The target is the tRNA splicing endonuclease of Metallosphaera yellowstonensis, possibly a single domain of it: MIETDLSHYLINLTSVKEGHYDDIVSKIIDGRIDEITDRLTELATNEENGWNKLVVYLDLRMRGKRLANSNIPNVVSVVDRSDKPTTFVMIASETRPINLVRLIKLLDLSKSLGVNVVLAIVDKYGDVTYYSLEEINLLK

The starting binder is an antibody Fv, numbered sequentially along each chain: VH: QVQLVESGGGVVQPGGSLRLSCAASGFTSEFDDMHWVRQVPGKGLEWVAIIIDSLGFTYYADSVQGRFTISRDNSKKTLFLRMNSLRAEDTAVYYCAKENPYPPYFDYWGQGTLVTVSS VL: DIQMTQSPSTLSASVGDRVTITCRASQGISNLLAWYQQKPGKAPKLLIYKISNLQSGVPSRFSGSGSGTEFTLTITSLQPEDFATYYCQQTKLPYTFGQGTKVEIK

The predicted pose of the binder on its target:
Amino acid sequence: MIETDLSHYLINLTSVKEGHYDDIVSKIIDGRIDEITDRLTELATNEENGWNKLVVYLDLRMRGKRLANSNIPNVVSVVDRSDKPTTFVMIASETRPINLVRLIKLLDLSKSLGVNVVLAIVDKYGDVTYYSLEEINLLK
Amino acid sequence: QVQLVESGGGVVQPGGSLRLSCAASGFTSEFDDMHWVRQVPGKGLEWVAIIIDSLGFTYYADSVQGRFTISRDNSKKTLFLRMNSLRAEDTAVYYCAKENPYPPYFDYWGQGTLVTVSS
Amino acid sequence: DIQMTQSPSTLSASVGDRVTITCRASQGISNLLAWYQQKPGKAPKLLIYKISNLQSGVPSRFSGSGSGTEFTLTITSLQPEDFATYYCQQTKLPYTFGQGTKVEIK
Repeated sequence: MIETDLSHYLINLTSVKEGHYDDIVSKIIDGRIDEITDRLTELATNEENGWNKLVVYLDLRMRGKRLANSNIPNVVSVVDRSDKPTTFVMIASETRPINLVRLIKLLDLSKSLGVNVVLAIVDKYGDVTYYSLEEINLLK
Repeated sequence: QVQLVESGGGVVQPGGSLRLSCAASGFTSEFDDMHWVRQVPGKGLEWVAIIIDSLGFTYYADSVQGRFTISRDNSKKTLFLRMNSLRAEDTAVYYCAKENPYPPYFDYWGQGTLVTVSS
Repeated sequence: DIQMTQSPSTLSASVGDRVTITCRASQGISNLLAWYQQKPGKAPKLLIYKISNLQSGVPSRFSGSGSGTEFTLTITSLQPEDFATYYCQQTKLPYTFGQGTKVEIK
């Protein structure tokens, strides 16, 4: 069995709007994958981590979360009923190393914005595990 | 050894556009958290915008949201501020500033470039 | 937005005086407070970060204190080079500065 293009993925959330993922998710739920084959190929080839982003977006939407574009690559915003960001969800793959410098930068930014940080780890089967992250100060 | 040098200031009419540049030198690795801060002559400081390149994150003061765009060219270590729909109240000296990421404060500032918006 | 209110706006003092500048935040800012000095025609210079930590090269006559919403900058023995304008800054986005305190020679 030849491995498909869907096994490859790219990161770039700045080029993807919420409506783009909403349409893809709706068609997946409805079983209309034929209508989005080119868009799935585009996610696999042009957007790093595109498959994992779609999986997490779908999982969060099915859990009833309101989502918005964070304008941060590989980060999805969970928002409250007033569309105020409450949580940044950083999306990572089980099979790839996590950029620790970027994660620390996200934690620093989240402190400035007053939002929580969650790390979403996607395994090779599309199962998502969520970790709540927080900077702690250890006193002497 | 770290140096920030702004350029591109000048006189422009209301409704006009201008692009400021900030050239950075002496940085070895952490040219990441960059800001624009402005000061009306004889008045106080006003923060304008941030870019965090490693996150692709930008954020703006309410007074400039939708009119100004912060960006950078990492290969040349240059920060930009594109200012559209300029108003008289945008007249100020514009500084680029580098934030220390741990903790947040501005440890390096440029000399400033003057933007004058008048007819 | 978090508003930062400095007092006084202007302060007249003599060399050797003890000077205190107050900065009040409209809501809690944790320890995200810095102080800057600015001389005419120059960019601001960092003095203090995280309320009370002196930046390298800043004389020990400068000190910062406070918590919650009330913060102070103190100069224990004013020197000729200390006549300048001082700004507090909070570092929750969007960042905001106090309106400044000009320290003038009496």

The site centers on a target helix running through R102, K105, L109 and S112, beside a loop bearing I72. All structures and binding effects here are computed, not measured. Each mutant is compared with the template, the best design so far, which is initially the starting Fv.

## Heavy-chain S54K

Problem: Is the interaction likely to be reinforced by S54K?

Solution: No, likely undermined. S54 in CDR-H2 hydrogen-bonds through its backbone to target R102, but the mutant has no reliable pose. Lysine may be repelled by the target's R102 and K105.

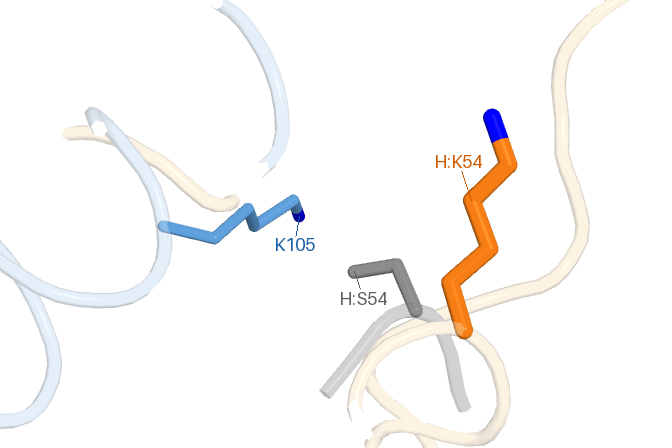
Heavy-chain S54K near target K105, with the old side chain gray, the new one orange and target residues blue. In every panel, a dashed line is a polar contact in that particular model; a bond that most other predictions lack is treated as absent in the text.

## Light-chain L93V

Problem: L93V, good idea or bad idea for binding?

Solution: Bad idea; predicted binding drops. L93 in CDR-L3 shares a backbone hydrogen bond with target S112 and rests against S112 and L113. The mutant docks uncertainly, perhaps because valine falls short of that patch.

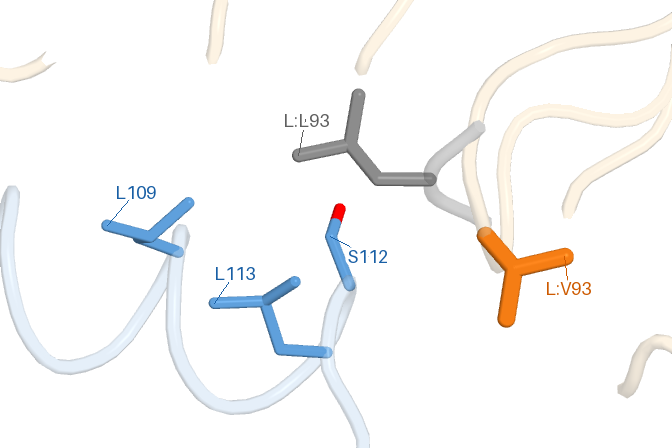
Light-chain L93V beside target L109, S112 and L113.

## Heavy-chain L55V

Problem: Is L55V likely to harm binding?

Solution: Yes, likely harmful. L55 in CDR-H2 nestles among target I72, R102, K105, L106 and L109. Valine probably fills this hollow less well, and no dependable pose emerges.

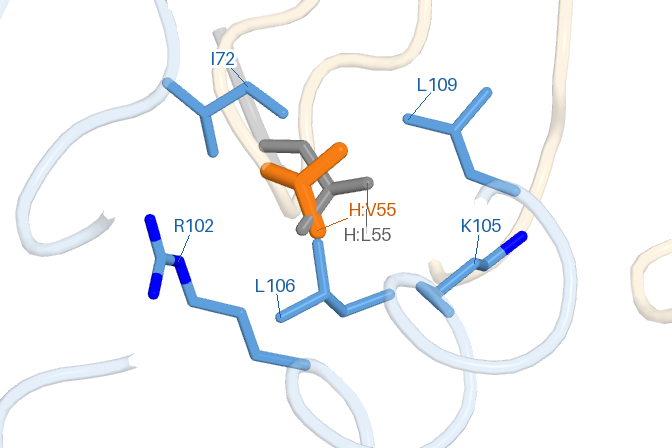
Heavy-chain L55V among target I72, R102, K105, L106 and L109.

## Heavy-chain D33E+F57S

Problem: In which direction does D33E+F57S push binding?

Solution: Downward, as modelled. D33 in CDR-H1 forms a salt bridge with target K105, while F57 in CDR-H2 covers target I72, L109 and L113. The mutant's placement is uncertain. Losing the hydrophobic ring is a plausible cause, but the replacements cannot be separated.

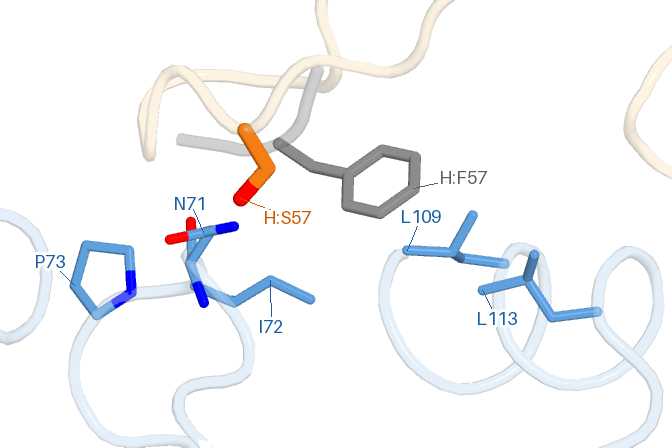
Heavy-chain F57S near target I72, L109 and L113.

## Heavy-chain G56N

Problem: Is G56N likely to reinforce the interaction?

Solution: Yes, likely reinforced, and this mutant becomes the template. Glycine only grazes target N71, whereas asparagine hydrogen-bonds to its backbone and side chain, apparently anchoring CDR-H2.

The pose shifts. Light-chain N31 and L32 reach target K111, and light-chain K50 forms a salt bridge with target E135. Heavy-chain F57 leaves target I72, and heavy-chain Y102 leaves target D108.

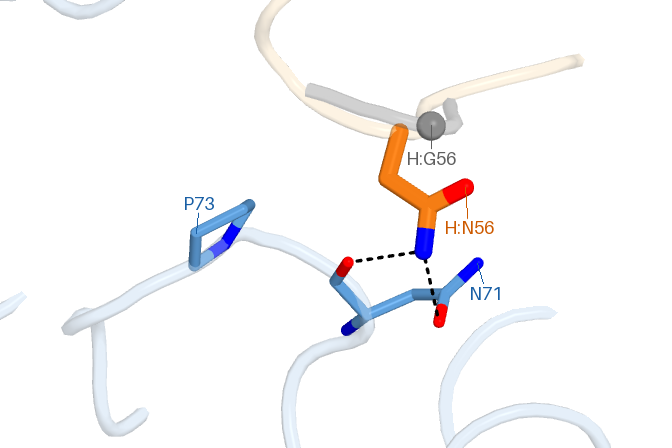
Heavy-chain G56N beside target N71 and P73.

## Heavy-chain L55G

Problem: Is L55G a good or bad idea for binding?

Solution: Bad idea; predicted binding drops steeply. Glycine removes the side chain lying against target I72, R102, K105 and L109, and no convincing pose remains. As with valine, the hollow is probably left underfilled.

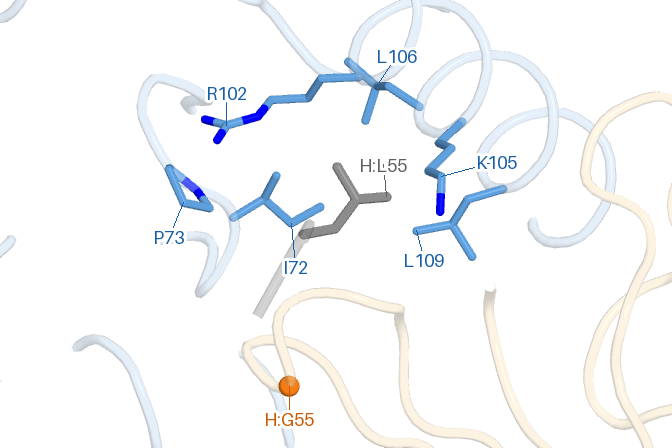
Heavy-chain L55G amid target I72, R102, K105 and L109.

## Heavy-chain T58V

Problem: Is T58V likely to be harmful to binding?

Solution: No, likely neutral, so the template stays. T58 in CDR-H2 merely brushes target Y9, and valine makes no lasting contact. Heavy-chain N56 loses its bond to the target N71 side chain, at no evident cost.

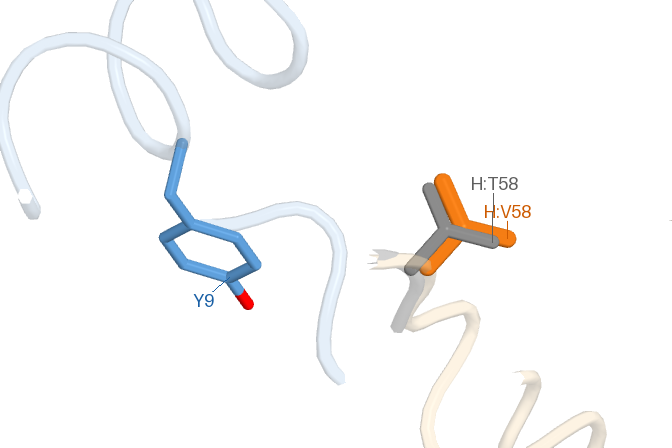
Heavy-chain T58V near target Y9.

## Heavy-chain N56L

Problem: Which way does N56L push binding?

Solution: Downward, by prediction. Leucine leans on target P73 but cannot reproduce asparagine's hydrogen bonds to target N71. Polar pairing seems more valuable here than hydrophobic bulk.

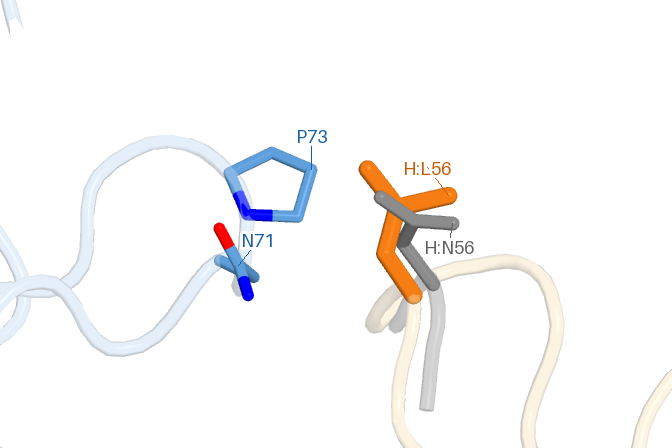
Heavy-chain N56L beside target N71 and P73.

## Heavy-chain Y59I + light-chain L93S

Problem: Is the interaction likely to be reinforced by heavy-chain Y59I + light-chain L93S?

Solution: No, likely badly undermined. Y59 in CDR-H2 lies against target D5 and L6, and L93 against target S112 and L113. The mutant has no trustworthy pose. Both replacements shrink a contacting side chain, so either could be responsible.

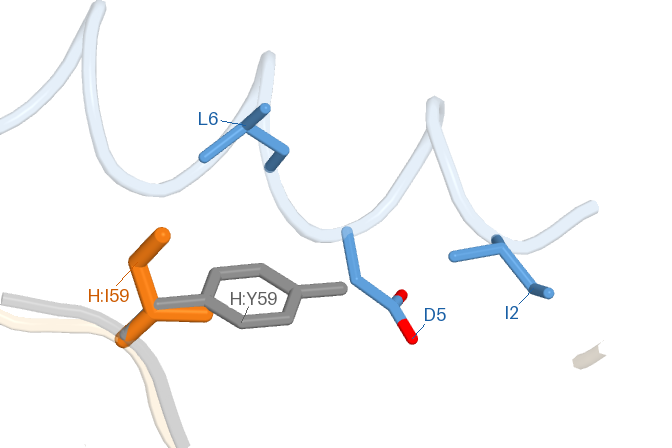
Heavy-chain Y59I near target I2, D5 and L6.

## Heavy-chain F57L + light-chain Y95P

Problem: Heavy-chain F57L + light-chain Y95P, good idea or bad?

Solution: Bad idea; expected binding falls sharply. F57 presses on target L109, while Y95 in CDR-L3 skims target S112. The mutant cannot be placed with confidence. Leucine may cover less surface, or proline may distort CDR-L3.

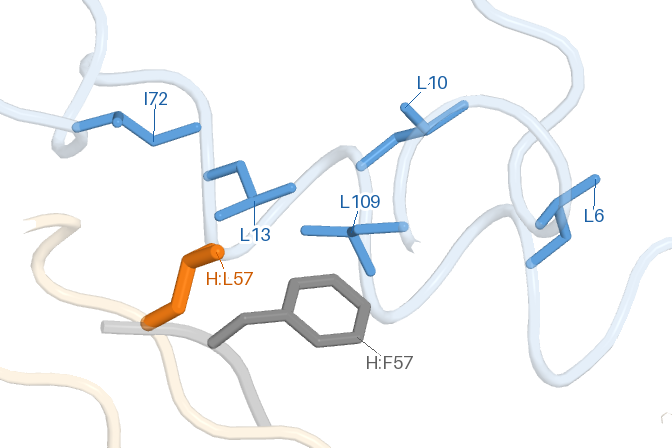
Heavy-chain F57L near target L6, L10, L13, I72 and L109.

## Heavy-chain L55F + light-chain T91I

Problem: Is heavy-chain L55F + light-chain T91I likely to harm binding?

Solution: Yes, likely harmful. Phenylalanine keeps leucine's contacts and adds target L106, and I91 in CDR-L3 retains the backbone hydrogen bond to target S112. However, the pose moves and heavy-chain N56 loses its bond to the target N71 side chain. The ring may be too bulky, though neither replacement is tested alone.

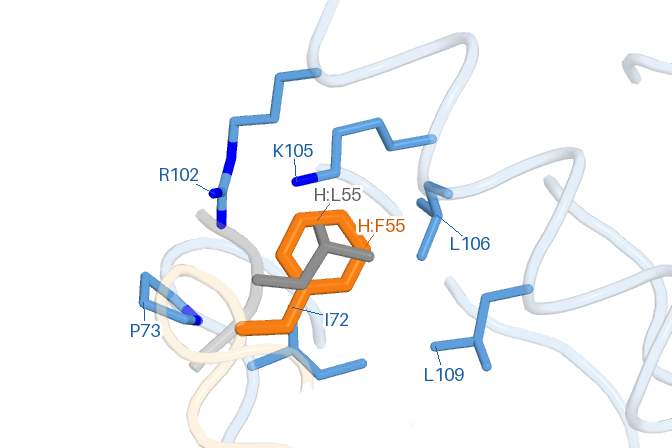
Heavy-chain L55F among target I72, R102, K105, L106 and L109.

## Heavy-chain P104H

Problem: In which direction does P104H push binding?

Solution: Upward, as computed, making this the new template. P104 in CDR-H3 grazes target D108, and histidine has no persistent contact here. Light-chain L93 gains another backbone hydrogen bond to target S112, while heavy-chain N56 loses its bond to the target N71 side chain. These contacts do not clearly explain the gain.

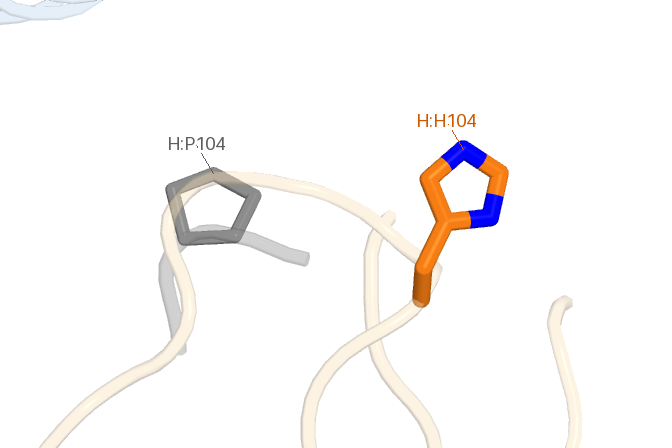
Heavy-chain P104H, with no target residue near enough to draw.

## Light-chain N31D

Problem: Is N31D likely to reinforce the interaction?

Solution: No, likely left as is, and the template keeps asparagine. A hydrogen bond from this CDR-L1 position to target K111 becomes a salt bridge. The cost of drawing a charge out of water may cancel the added attraction.

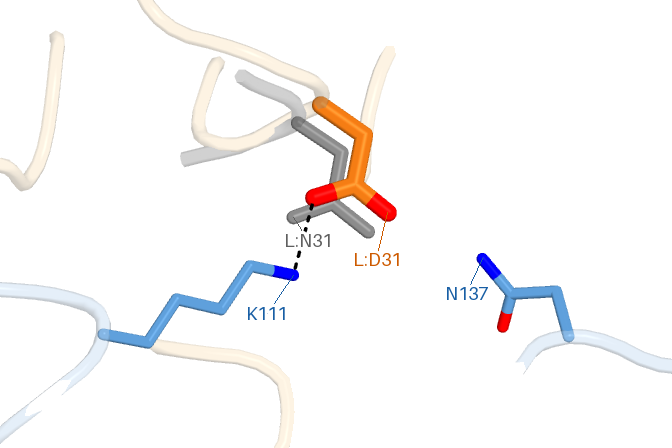
Light-chain N31D near target K111 and N137.

## Heavy-chain N56D

Problem: N56D, good idea or bad idea for binding?

Solution: Bad idea; modelled binding drops. Aspartate still touches target P73 but loses the hydrogen bond to the target N71 backbone. Like leucine, it has no side-chain donor, which probably explains both results. Added contacts from heavy-chain S54, L55 and P101 to the target helix do not compensate.

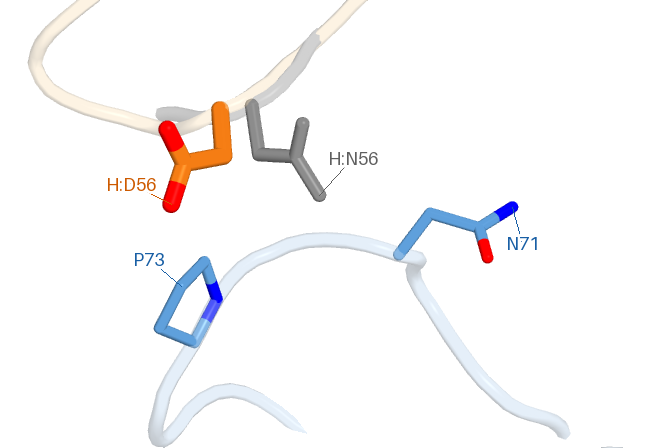
Heavy-chain N56D beside target N71 and P73.

## Heavy-chain D33L+N100G

Problem: Is D33L+N100G likely to be harmful to binding?

Solution: No, likely beneficial, and it becomes the template. L33 gives up aspartate's salt bridge and only brushes target K105, while position 100 in CDR-H3 has no stable contact before or after.

Target K105 instead forms a salt bridge with heavy-chain E30 and a hydrogen bond with heavy-chain S54, losing its packing against heavy-chain D32. Heavy-chain P103 settles against target D108. The loops may have rearranged favorably, but neither replacement can take sole credit.

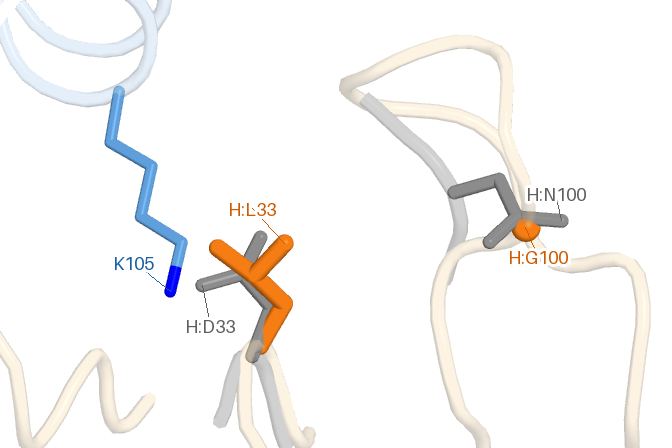
Heavy-chain D33L+N100G with target K105.

## Light-chain L93R

Problem: Which way does L93R push binding?

Solution: Steeply downward, by prediction. Leucine has backbone hydrogen bonds to target S112 and fits against S112 and L113, whereas the arginine mutant finds no credible pose. Along with valine and serine, this suggests the spot suits a hydrophobic side chain of leucine's shape.

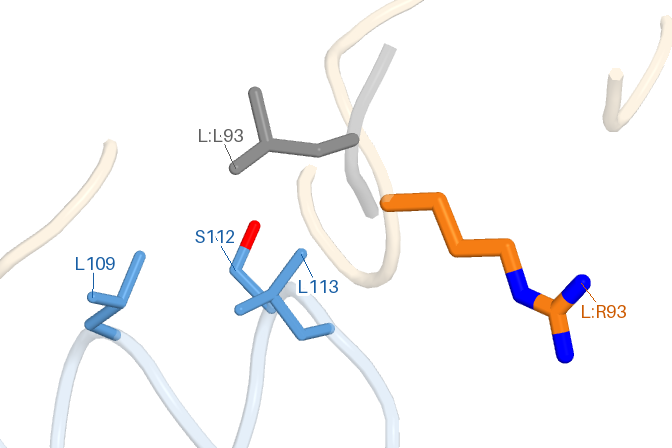
Light-chain L93R beside target L109, S112 and L113.

## Heavy-chain E99Q

Problem: Is the interaction likely to be reinforced by E99Q?

Solution: No, likely undermined. E99 in CDR-H3 has no lasting target contact, while glutamine hydrogen-bonds to target D108, and heavy-chain L33 closes on target K105. But heavy-chain P103 leaves D108, and light-chain L93 loses one backbone bond to target S112. Those losses may outweigh the gains.

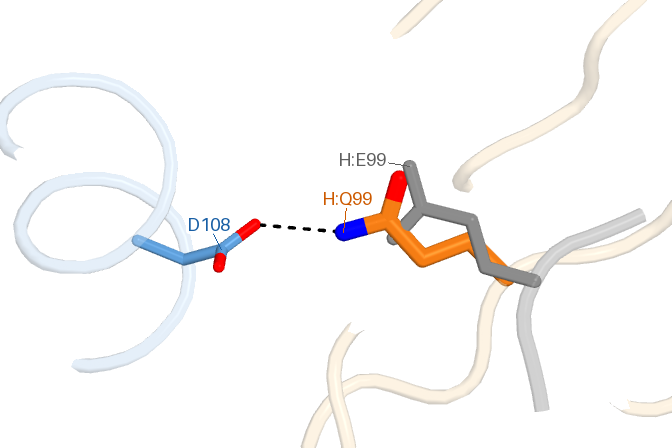
Heavy-chain E99Q near target D108.

## What the target wants

The best design carries heavy-chain D33L+G56N+N100G+P104H. It is predicted to bind far better than the start, with moderate confidence in its interface: VH: QVQLVESGGGVVQPGGSLRLSCAASGFTSEFDLMHWVRQVPGKGLEWVAIIIDSLNFTYYADSVQGRFTISRDNSKKTLFLRMNSLRAEDTAVYYCAKEGPYPHYFDYWGQGTLVTVSS VL: DIQMTQSPSTLSASVGDRVTITCRASQGISNLLAWYQQKPGKAPKLLIYKISNLQSGVPSRFSGSGSGTEFTLTITSLQPEDFATYYCQQTKLPYTFGQGTKVEIK

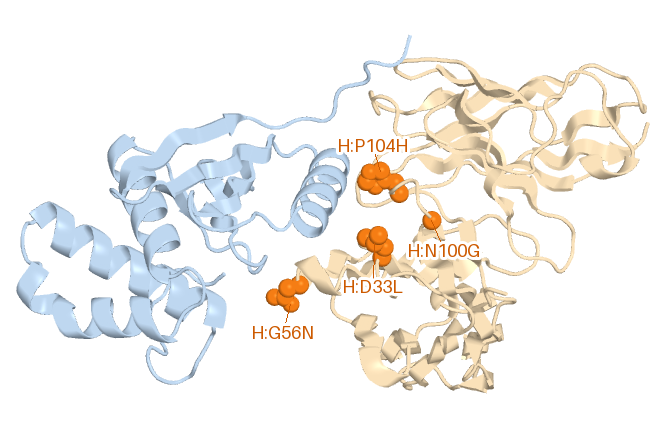
The final complex, with the target pale blue, the binder pale orange and the changed side chains as orange spheres.

The predictions favor hydrophobic cover for the target's I72, L109 and L113, supplied by heavy-chain I52, L55 and F57 and light-chain L93. Leucine fares best among the residues tried at heavy-chain 55 and light-chain 93. Heavy-chain 56 favors asparagine, apparently as a hydrogen-bond donor to the target N71 backbone.

Polar partners surround this core in the final model. Target K105 meets acidic heavy-chain E30 and D32 and the small polar S54. Target D108 meets heavy-chain P103 and H104, with the histidine now bonding to its backbone. The light chain holds target S112 through the backbones of T91 and L93, K111 through N31 and L32, and E135 through basic K50.

The predictions argue against shrinking the core leucines, placing positive charge at heavy-chain 54 or light-chain 93, removing the donor at heavy-chain 56, or swapping heavy-chain E99 for glutamine. A new salt bridge or hydrogen bond does not by itself ensure better predicted binding.